# Side-chain replacements at a nanobody interface with a PqqD family protein

The site on this PqqD family protein from Pseudonocardiaceae posed a mixed chemical problem. A strand offered backbone hydrogen bonds, while the neighboring helices placed hydrophobic side chains among acidic ones. A binder had to cover nonpolar surface without leaving buried carboxylates short of partners.

Target sequence: MSEYYELAEHVVRRPTTSGLTMLFDRRKGVMYELNETASAVVDLLAEGTDGNDELVTALAEQFDADPEEIRGDVQAMLADFTSDGLVAVREAHKVV

Starting nanobody sequence: EVQLVESGGGLVQAGGSLRLSCVASGIIGVGSKLAWYRQPPGNERDWVATIAPFYAKSADSVKGRFTVSRDNAKNTLYLQMNSLEPEDTATYYCWDGRQRIWGQGTLVTVSS

Predicted starting complex, target first:
Amino acid sequence: MSEYYELAEHVVRRPTTSGLTMLFDRRKGVMYELNETASAVVDLLAEGTDGNDELVTALAEQFDADPEEIRGDVQAMLADFTSDGLVAVREAHKVV
Amino acid sequence: EVQLVESGGGLVQAGGSLRLSCVASGIIGVGSKLAWYRQPPGNERDWVATIAPFYAKSADSVKGRFTVSRDNAKNTLYLQMNSLEPEDTATYYCWDGRQRIWGQGTLVTVSS
Repeated sequence: MSEYYELAEHVVRRPTTSGLTMLFDRRKGVMYELNETASAVVDLLAEGTDGNDELVTALAEQFDADPEEIRGDVQAMLADFTSDGLVAVREAHKVV
Repeated sequence: EVQLVESGGGLVQAGGSLRLSCVASGIIGVGSKLAWYRQPPGNERDWVATIAPFYAKSADSVKGRFTVSRDNAKNTLYLQMNSLEPEDTATYYCWDGRQRIWGQGTLVTVSS
């Protein structure tokens, strides 16, 4: 069963002048300044790339990096963002 | 023994700037969340800003004025405070979320 991720409804995404991404949590009034990896993940989610493996593949290509290192960072980031309420986890809706 | 020691507090005029430091006596893990809190006189301790591996976040009350950063080589957490206002007067504490420990605090007084 695959997990899918999406930005929470109350989170606003804005680009920065440095080419990174800022998030604003409208419920908490908290601004997040993302690093390069987190910016790329969040931008991919907004563009519709929302599965774990798809994210890892896209990021490994984008950063010309070892996919296993990318997977570790993506998993840690998504877990952290889910815990902070910035990202929601979805599973496939079809029942077997 | 692991301790967090804040420094850099003092008296500053409104509109001024200060940079606070928090030095750990032990190793701060790369994956740790580190934070600044402040306690205004006679009030509760309030969250100010947090730095984590993938982001930095800050409270709305200090948005655009305060910047949190860290130097892993020096085991040091920083808080750059610009455009200070009298309501920023407080004792500032650093917090290590992994070790669940507080520093002893550094006093910041902003005069009008």

Residues are numbered sequentially along each chain, not by an antibody convention. The nanobody's CDR2 paired its backbone with target Met31, Glu33 and Asn35, and its CDR1 residue Lys33 formed a salt bridge with target Asp80. All structures and binding effects described here were predicted by computation, and none is an experimental result. Each candidate was made from, and compared with, the working design, the best one up to that point.

## K57N

Binder Lys57, which lay against target Val30 and Tyr32 and formed a salt bridge with Asp84, was replaced by asparagine. Predicted affinity was far lower. No reliable pose emerged, but a short, neutral amide would probably lose both the charge pairing and the packing of lysine's carbon chain.

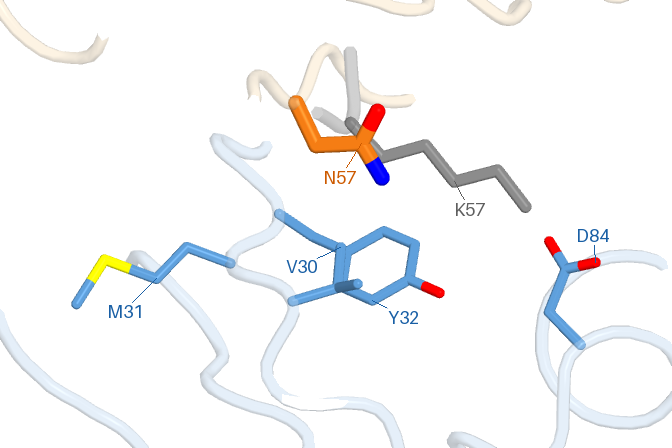
K57N is shown with the old side chain in gray, the new one in orange, and target Val30, Met31, Tyr32 and Asp84 in blue. The close-ups each come from a single predicted structure, whose polar contacts are dashed; the text goes by what most predictions agree on, which may be fewer bonds.

## Y55H

Histidine replaced binder Tyr55, which contacted target Tyr32, Leu34, Asp80 and Phe81 and hydrogen-bonded to Asp80. This candidate was a much poorer predicted binder and could not be placed with confidence. The smaller, more polar ring may have been unable to cover the hydrophobic patch and still reach the carboxylate.

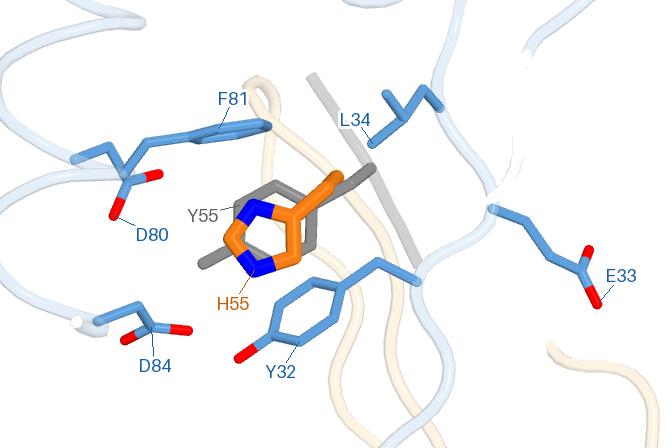
Y55H is overlaid on the earlier design's pose, near target Tyr32, Leu34, Asp80 and Phe81.

## F54L

Binder Phe54, which rested on target Asp73, Ala76 and Met77 and shared a backbone hydrogen bond with Asn35, became leucine. The replacement was computed to be favorable and entered the working design.

Leu54 kept the backbone bond and touched target Asn35, Thr37, Asp73 and Met77. Binder Tyr55 gained contact with target Met77, while binder Pro53 lost its backbone hydrogen bond to target Asn35. The compact, branched side chain probably fitted better between the target's loop and helices.

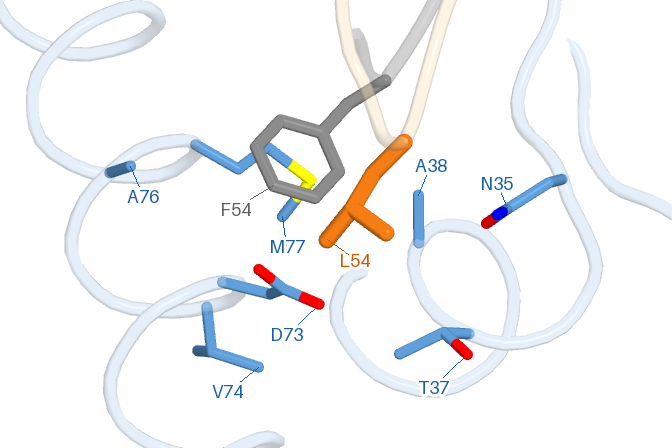
F54L is shown among target Asn35, Thr37, Asp73, Ala76 and Met77.

## Y55N/A56Y

Asparagine replaced binder Tyr55 on the patch around target Leu34 and Phe81, and tyrosine replaced binder Ala56, whose backbone bonded to that of target Glu33. Predicted affinity was much lower, and the pose was uncertain. Loss of the ring at position 55 was a plausible cause, although the two effects could not be separated.

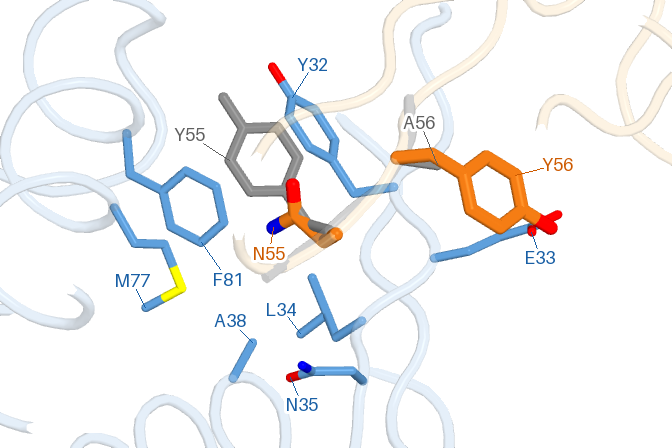
Y55N/A56Y is superimposed on the earlier pose, with target Tyr32, Glu33, Leu34, Met77 and Phe81.

## Y55K

Binder Tyr55, with its nonpolar contacts and hydrogen bond to target Asp80, was changed to lysine. The change was computed to be strongly unfavorable. It gave no dependable structure; lysine could in principle pair with the aspartate, but charge apparently did not substitute for a broad aromatic surface.

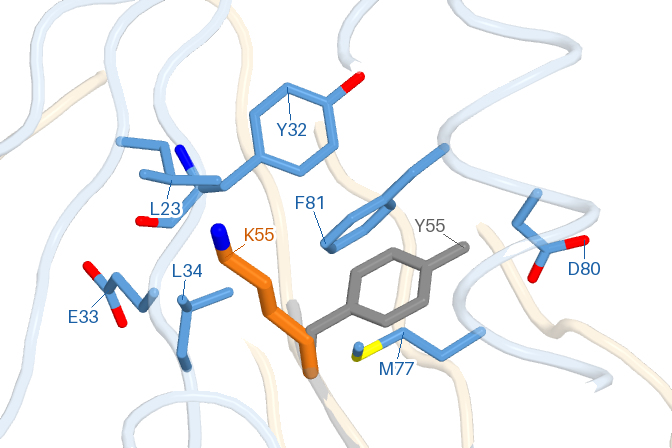
Y55K is laid onto the earlier pose beside target Tyr32, Leu34, Met77, Asp80 and Phe81.

## Y55G/K57R

Glycine removed the binder Tyr55 side chain from the hydrophobic patch, and arginine replaced binder Lys57, the partner of target Asp84. The result was a far poorer predicted binder whose position on the target was unresolved. Because arginine preserves the positive charge, the missing ring was the likelier cause, but K57R was not tested alone.

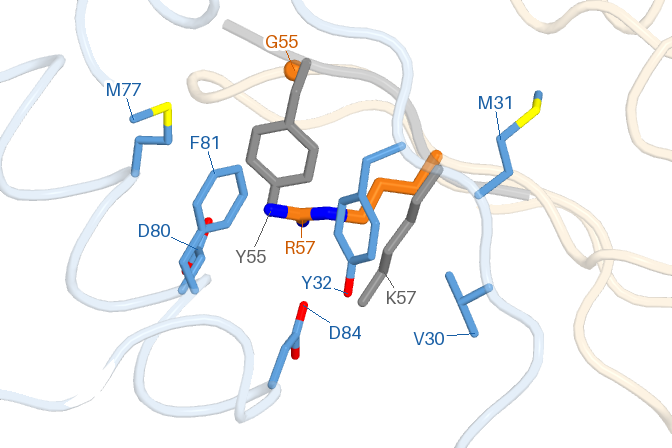
Y55G/K57R is overlaid on the earlier pose, with target Val30, Tyr32, Asp80, Phe81 and Asp84.

## A56D

Binder Ala56, which met target Glu33 only through the backbone, became aspartate. Predicted affinity fell sharply. The backbone bond survived, so lost contacts did not explain the drop. Repulsion between the new carboxylate and the acidic target surface, particularly Glu33, was a reasonable inference.

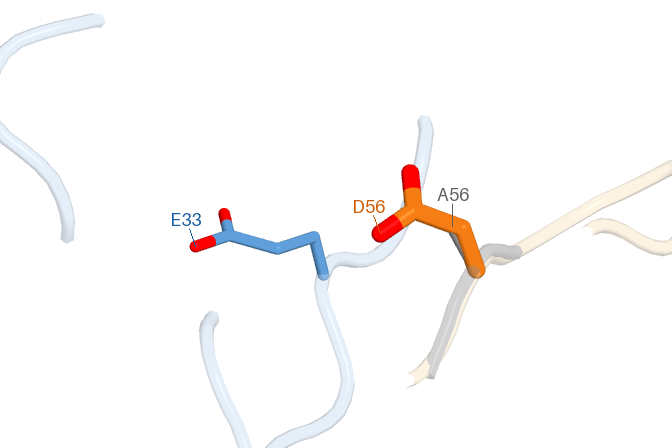
A56D is shown opposite target Glu33.

## P53K/A56S

Lysine replaced binder Pro53, which only grazed target Asn35, and serine replaced binder Ala56 across from target Glu33. This candidate was a better predicted binder, and both replacements were carried forward.

Lys53 lay against target Asp73 and formed a salt bridge with it, while Ser56 simply retained the backbone bond. Binder Lys63 also gained contact with target Phe24. The new charge pair offered a likely explanation, though this candidate alone could not assign the credit.

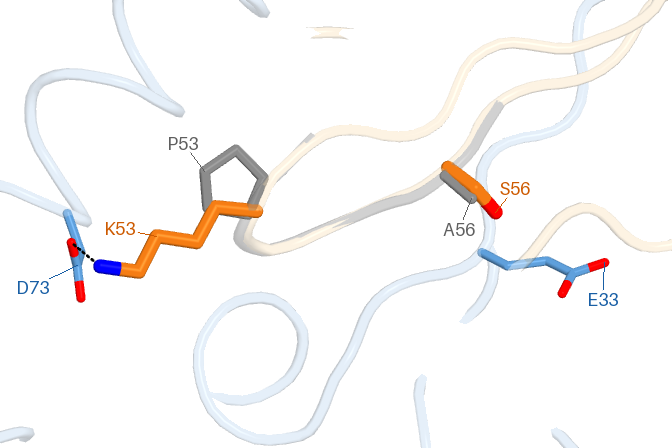
P53K/A56S is shown with target Glu33 and Asp73.

## K53Y/S56Y

Tyrosines replaced both binder Lys53, paired with target Asp73, and binder Ser56, backbone-bonded to target Glu33. Together they were computed to be highly unfavorable.

Tyr53 still touched target Asp73 but made no salt bridge, Tyr56 added packing against target Glu33, and binder Lys63 lost contact with target Phe24. The lost charge, the added bulk or both may have been responsible.

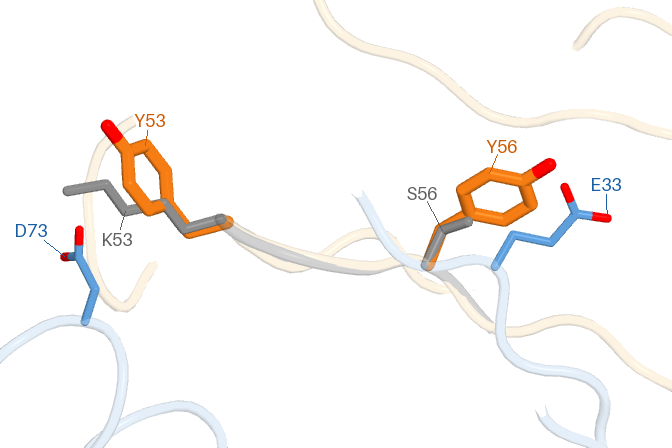
K53Y/S56Y appears beside target Glu33 and Asp73.

## S56N

Binder Ser56, whose only contact was its backbone bond to target Glu33, was changed to asparagine. Predicted affinity was about the same, and the working design kept serine. Asn56 made the same bond and nothing more, suggesting that a modest neutral side chain was tolerated without contributing.

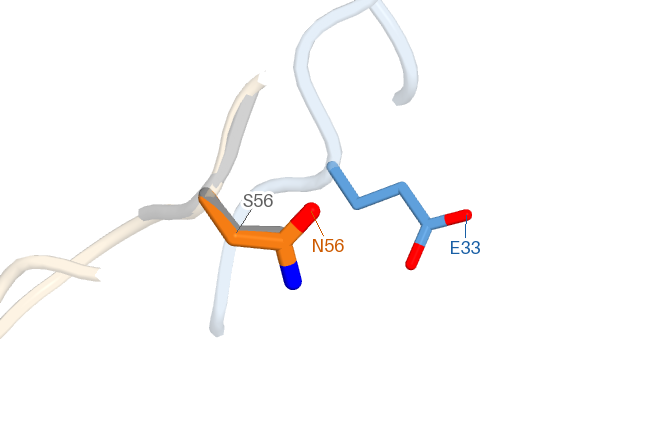
S56N is shown next to target Glu33.

## S56A

Binder Ser56, opposite target Glu33, was returned to alanine. The reversion was computed to be essentially neutral, so serine again stayed. The backbone bond was unchanged. Because this candidate retained Lys53 without Ser56, it indicated that P53K had supplied the earlier gain.

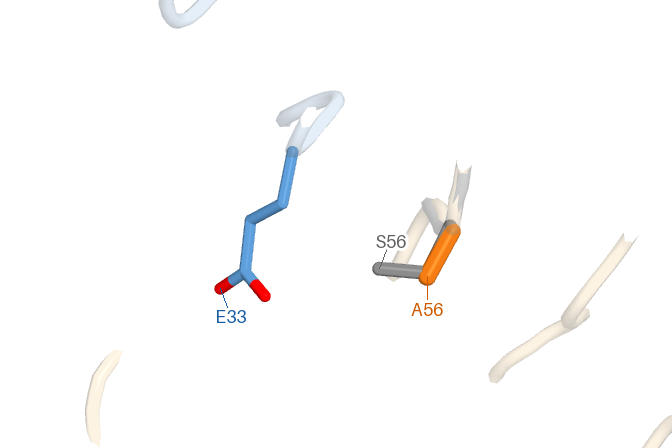
S56A is drawn with target Glu33.

## S58F

Phenylalanine replaced binder Ser58, which had only a backbone hydrogen bond to target Met31. Predicted affinity was higher, and the candidate became the working design. Phe58 preserved that bond and added side-chain contact with target Met31 and Glu33. The ring probably covered nonpolar surface, on the methionine and the glutamate's methylene groups, that serine could not reach.

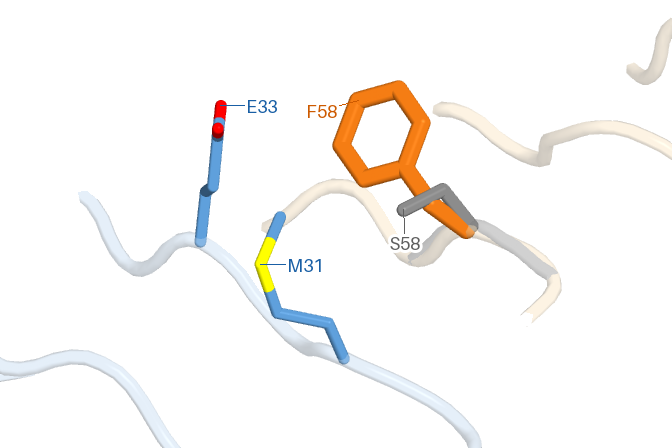
S58F is shown with target Met31 and Glu33.

## Y55L

Leucine replaced binder Tyr55, which touched target Tyr32, Leu34, Met77, Asp80 and Phe81. The candidate was a far poorer predicted binder, with no trustworthy pose. Hydrophobicity alone seemed insufficient here, as leucine lacks tyrosine's reach, its flat ring and a hydroxyl for target Asp80.

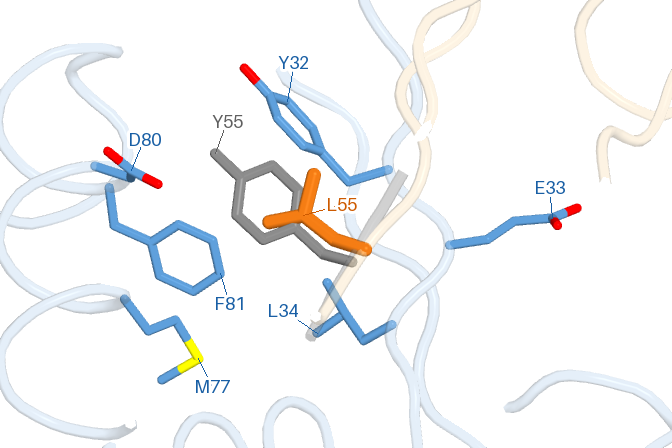
Y55L is superimposed on the earlier pose, among target Tyr32, Leu34, Met77, Asp80 and Phe81.

## L54F/Y55V

Binder Leu54, seated among target Asn35, Thr37, Asp73 and Met77, reverted to phenylalanine, while valine replaced binder Tyr55 on the adjoining patch. Predicted affinity was much lower.

Val55 reached only target Tyr32 and Leu34, and Phe54 did not touch target Thr37. Binder Lys33 lost its packing and salt bridge with target Asp80. Binder Lys53 lost packing against target Asp73 but gained a backbone hydrogen bond to Asn35. The loss of interactions around target Asp80 probably mattered, although either replacement could have contributed.

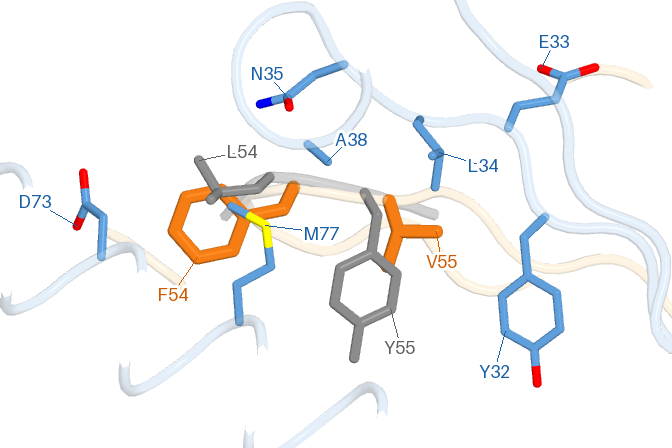
L54F/Y55V is shown with target Tyr32, Leu34, Asn35, Asp73 and Met77.

## F58V

Binder Phe58, which spanned target Met31 and Glu33, became valine. This replacement was computed to be unfavorable. Val58 kept the backbone bond and packing with target Met31 but no longer reached Glu33, and binder Lys33 lost packing against target Asp80. Valine was probably too short to cover both strand residues.

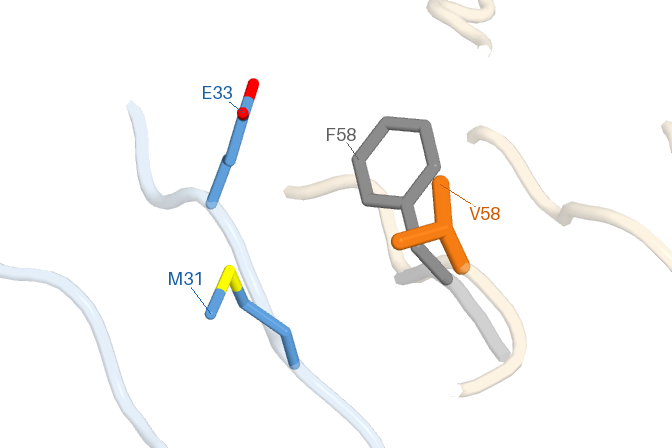
F58V appears beside target Met31 and Glu33.

## S56N/F58H

Asparagine replaced binder Ser56 opposite target Glu33, and histidine replaced binder Phe58 over target Met31 and Glu33. The pair gave a much poorer predicted binder.

Both backbone bonds remained, but His58 made neither of phenylalanine's side-chain contacts, and binder Lys63 lost target Phe24. Since S56N had been neutral in an earlier working design, the smaller, more polar ring was the likelier cause.

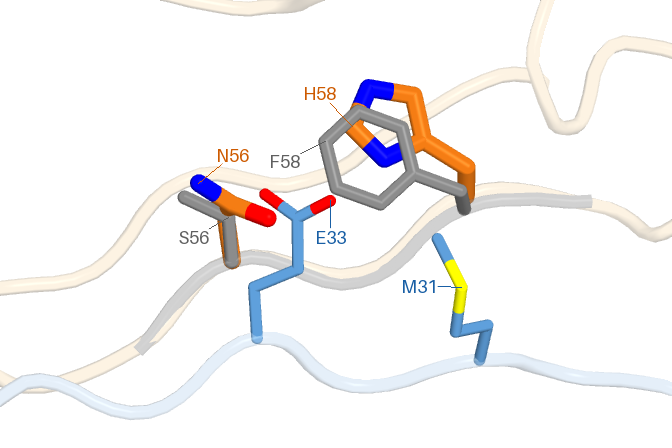
S56N/F58H is drawn with target Met31 and Glu33.

## L54F

Binder Leu54, in contact with target Asn35, Thr37, Asp73 and Met77, was returned to phenylalanine on its own. Predicted affinity was lower, so leucine was retained.

Phe54 gained target Ala76 but lost Thr37. Packing also disappeared between binder Lys33, Lys53 and Tyr55 and target Asp80, Asp73 and Met77, respectively. The larger ring may have held its neighbors away from the helix, consistent with the earlier F54L result.

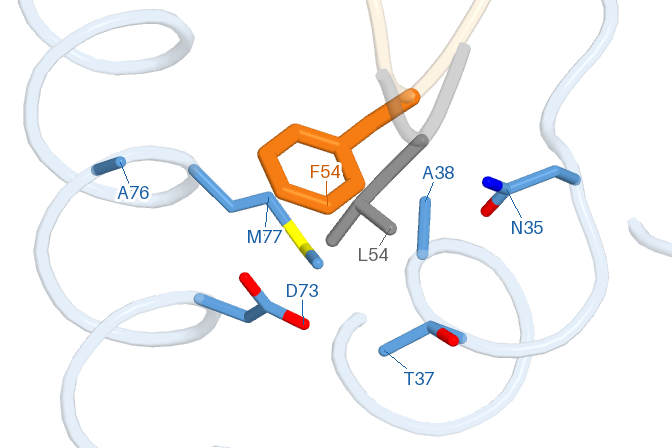
L54F is shown among target Asn35, Thr37, Asp73, Ala76 and Met77.

## P53K/F54L/A56S/S58F

The best design overall carried P53K/F54L/A56S/S58F. Its predicted affinity was far higher than that of the starting nanobody, and its interface was modelled with confidence.

Final sequence: EVQLVESGGGLVQAGGSLRLSCVASGIIGVGSKLAWYRQPPGNERDWVATIAKLYSKFADSVKGRFTVSRDNAKNTLYLQMNSLEPEDTATYYCWDGRQRIWGQGTLVTVSS

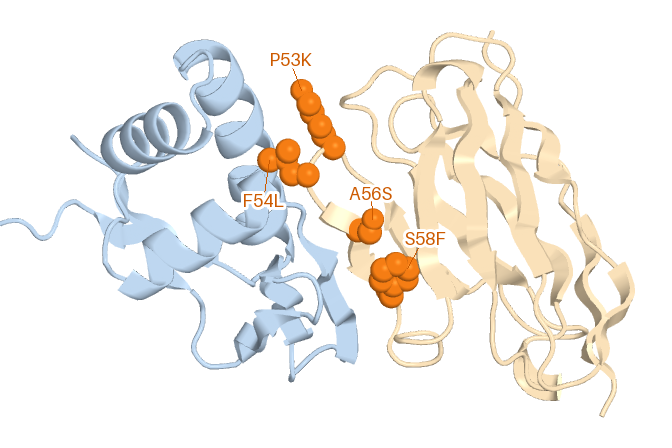
The whole final complex is shown with the target in pale blue, the binder in pale orange and the side chains that differ from the start as orange spheres.

## What the predictions favor

The predictions favored a CDR2 whose backbone at positions 54, 56 and 58 paired with target Asn35, Glu33 and Met31. Binder Tyr55 appeared central, combining aromatic packing with a hydrogen bond to target Asp80, and every candidate lacking it was a far poorer predicted binder. Nonpolar size had to match the location: leucine was preferred to phenylalanine at binder position 54, whereas phenylalanine was preferred to serine or valine at 58.

Around this core, binder Lys53, Lys33 and Lys57 paired with target Asp73, Asp80 and Asp84, respectively. Framework residues Trp47, Asp60 and Lys63 of the binder added further contacts, although they and Lys33 were never varied. Binder position 56 accepted alanine, serine or asparagine about equally.

The predictions argued against replacing binder Tyr55, exchanging Lys57 for a short neutral residue, or placing an acid at position 56. Less directly, they also disfavored histidine at 58 and the combination of tyrosines at 53 and 56.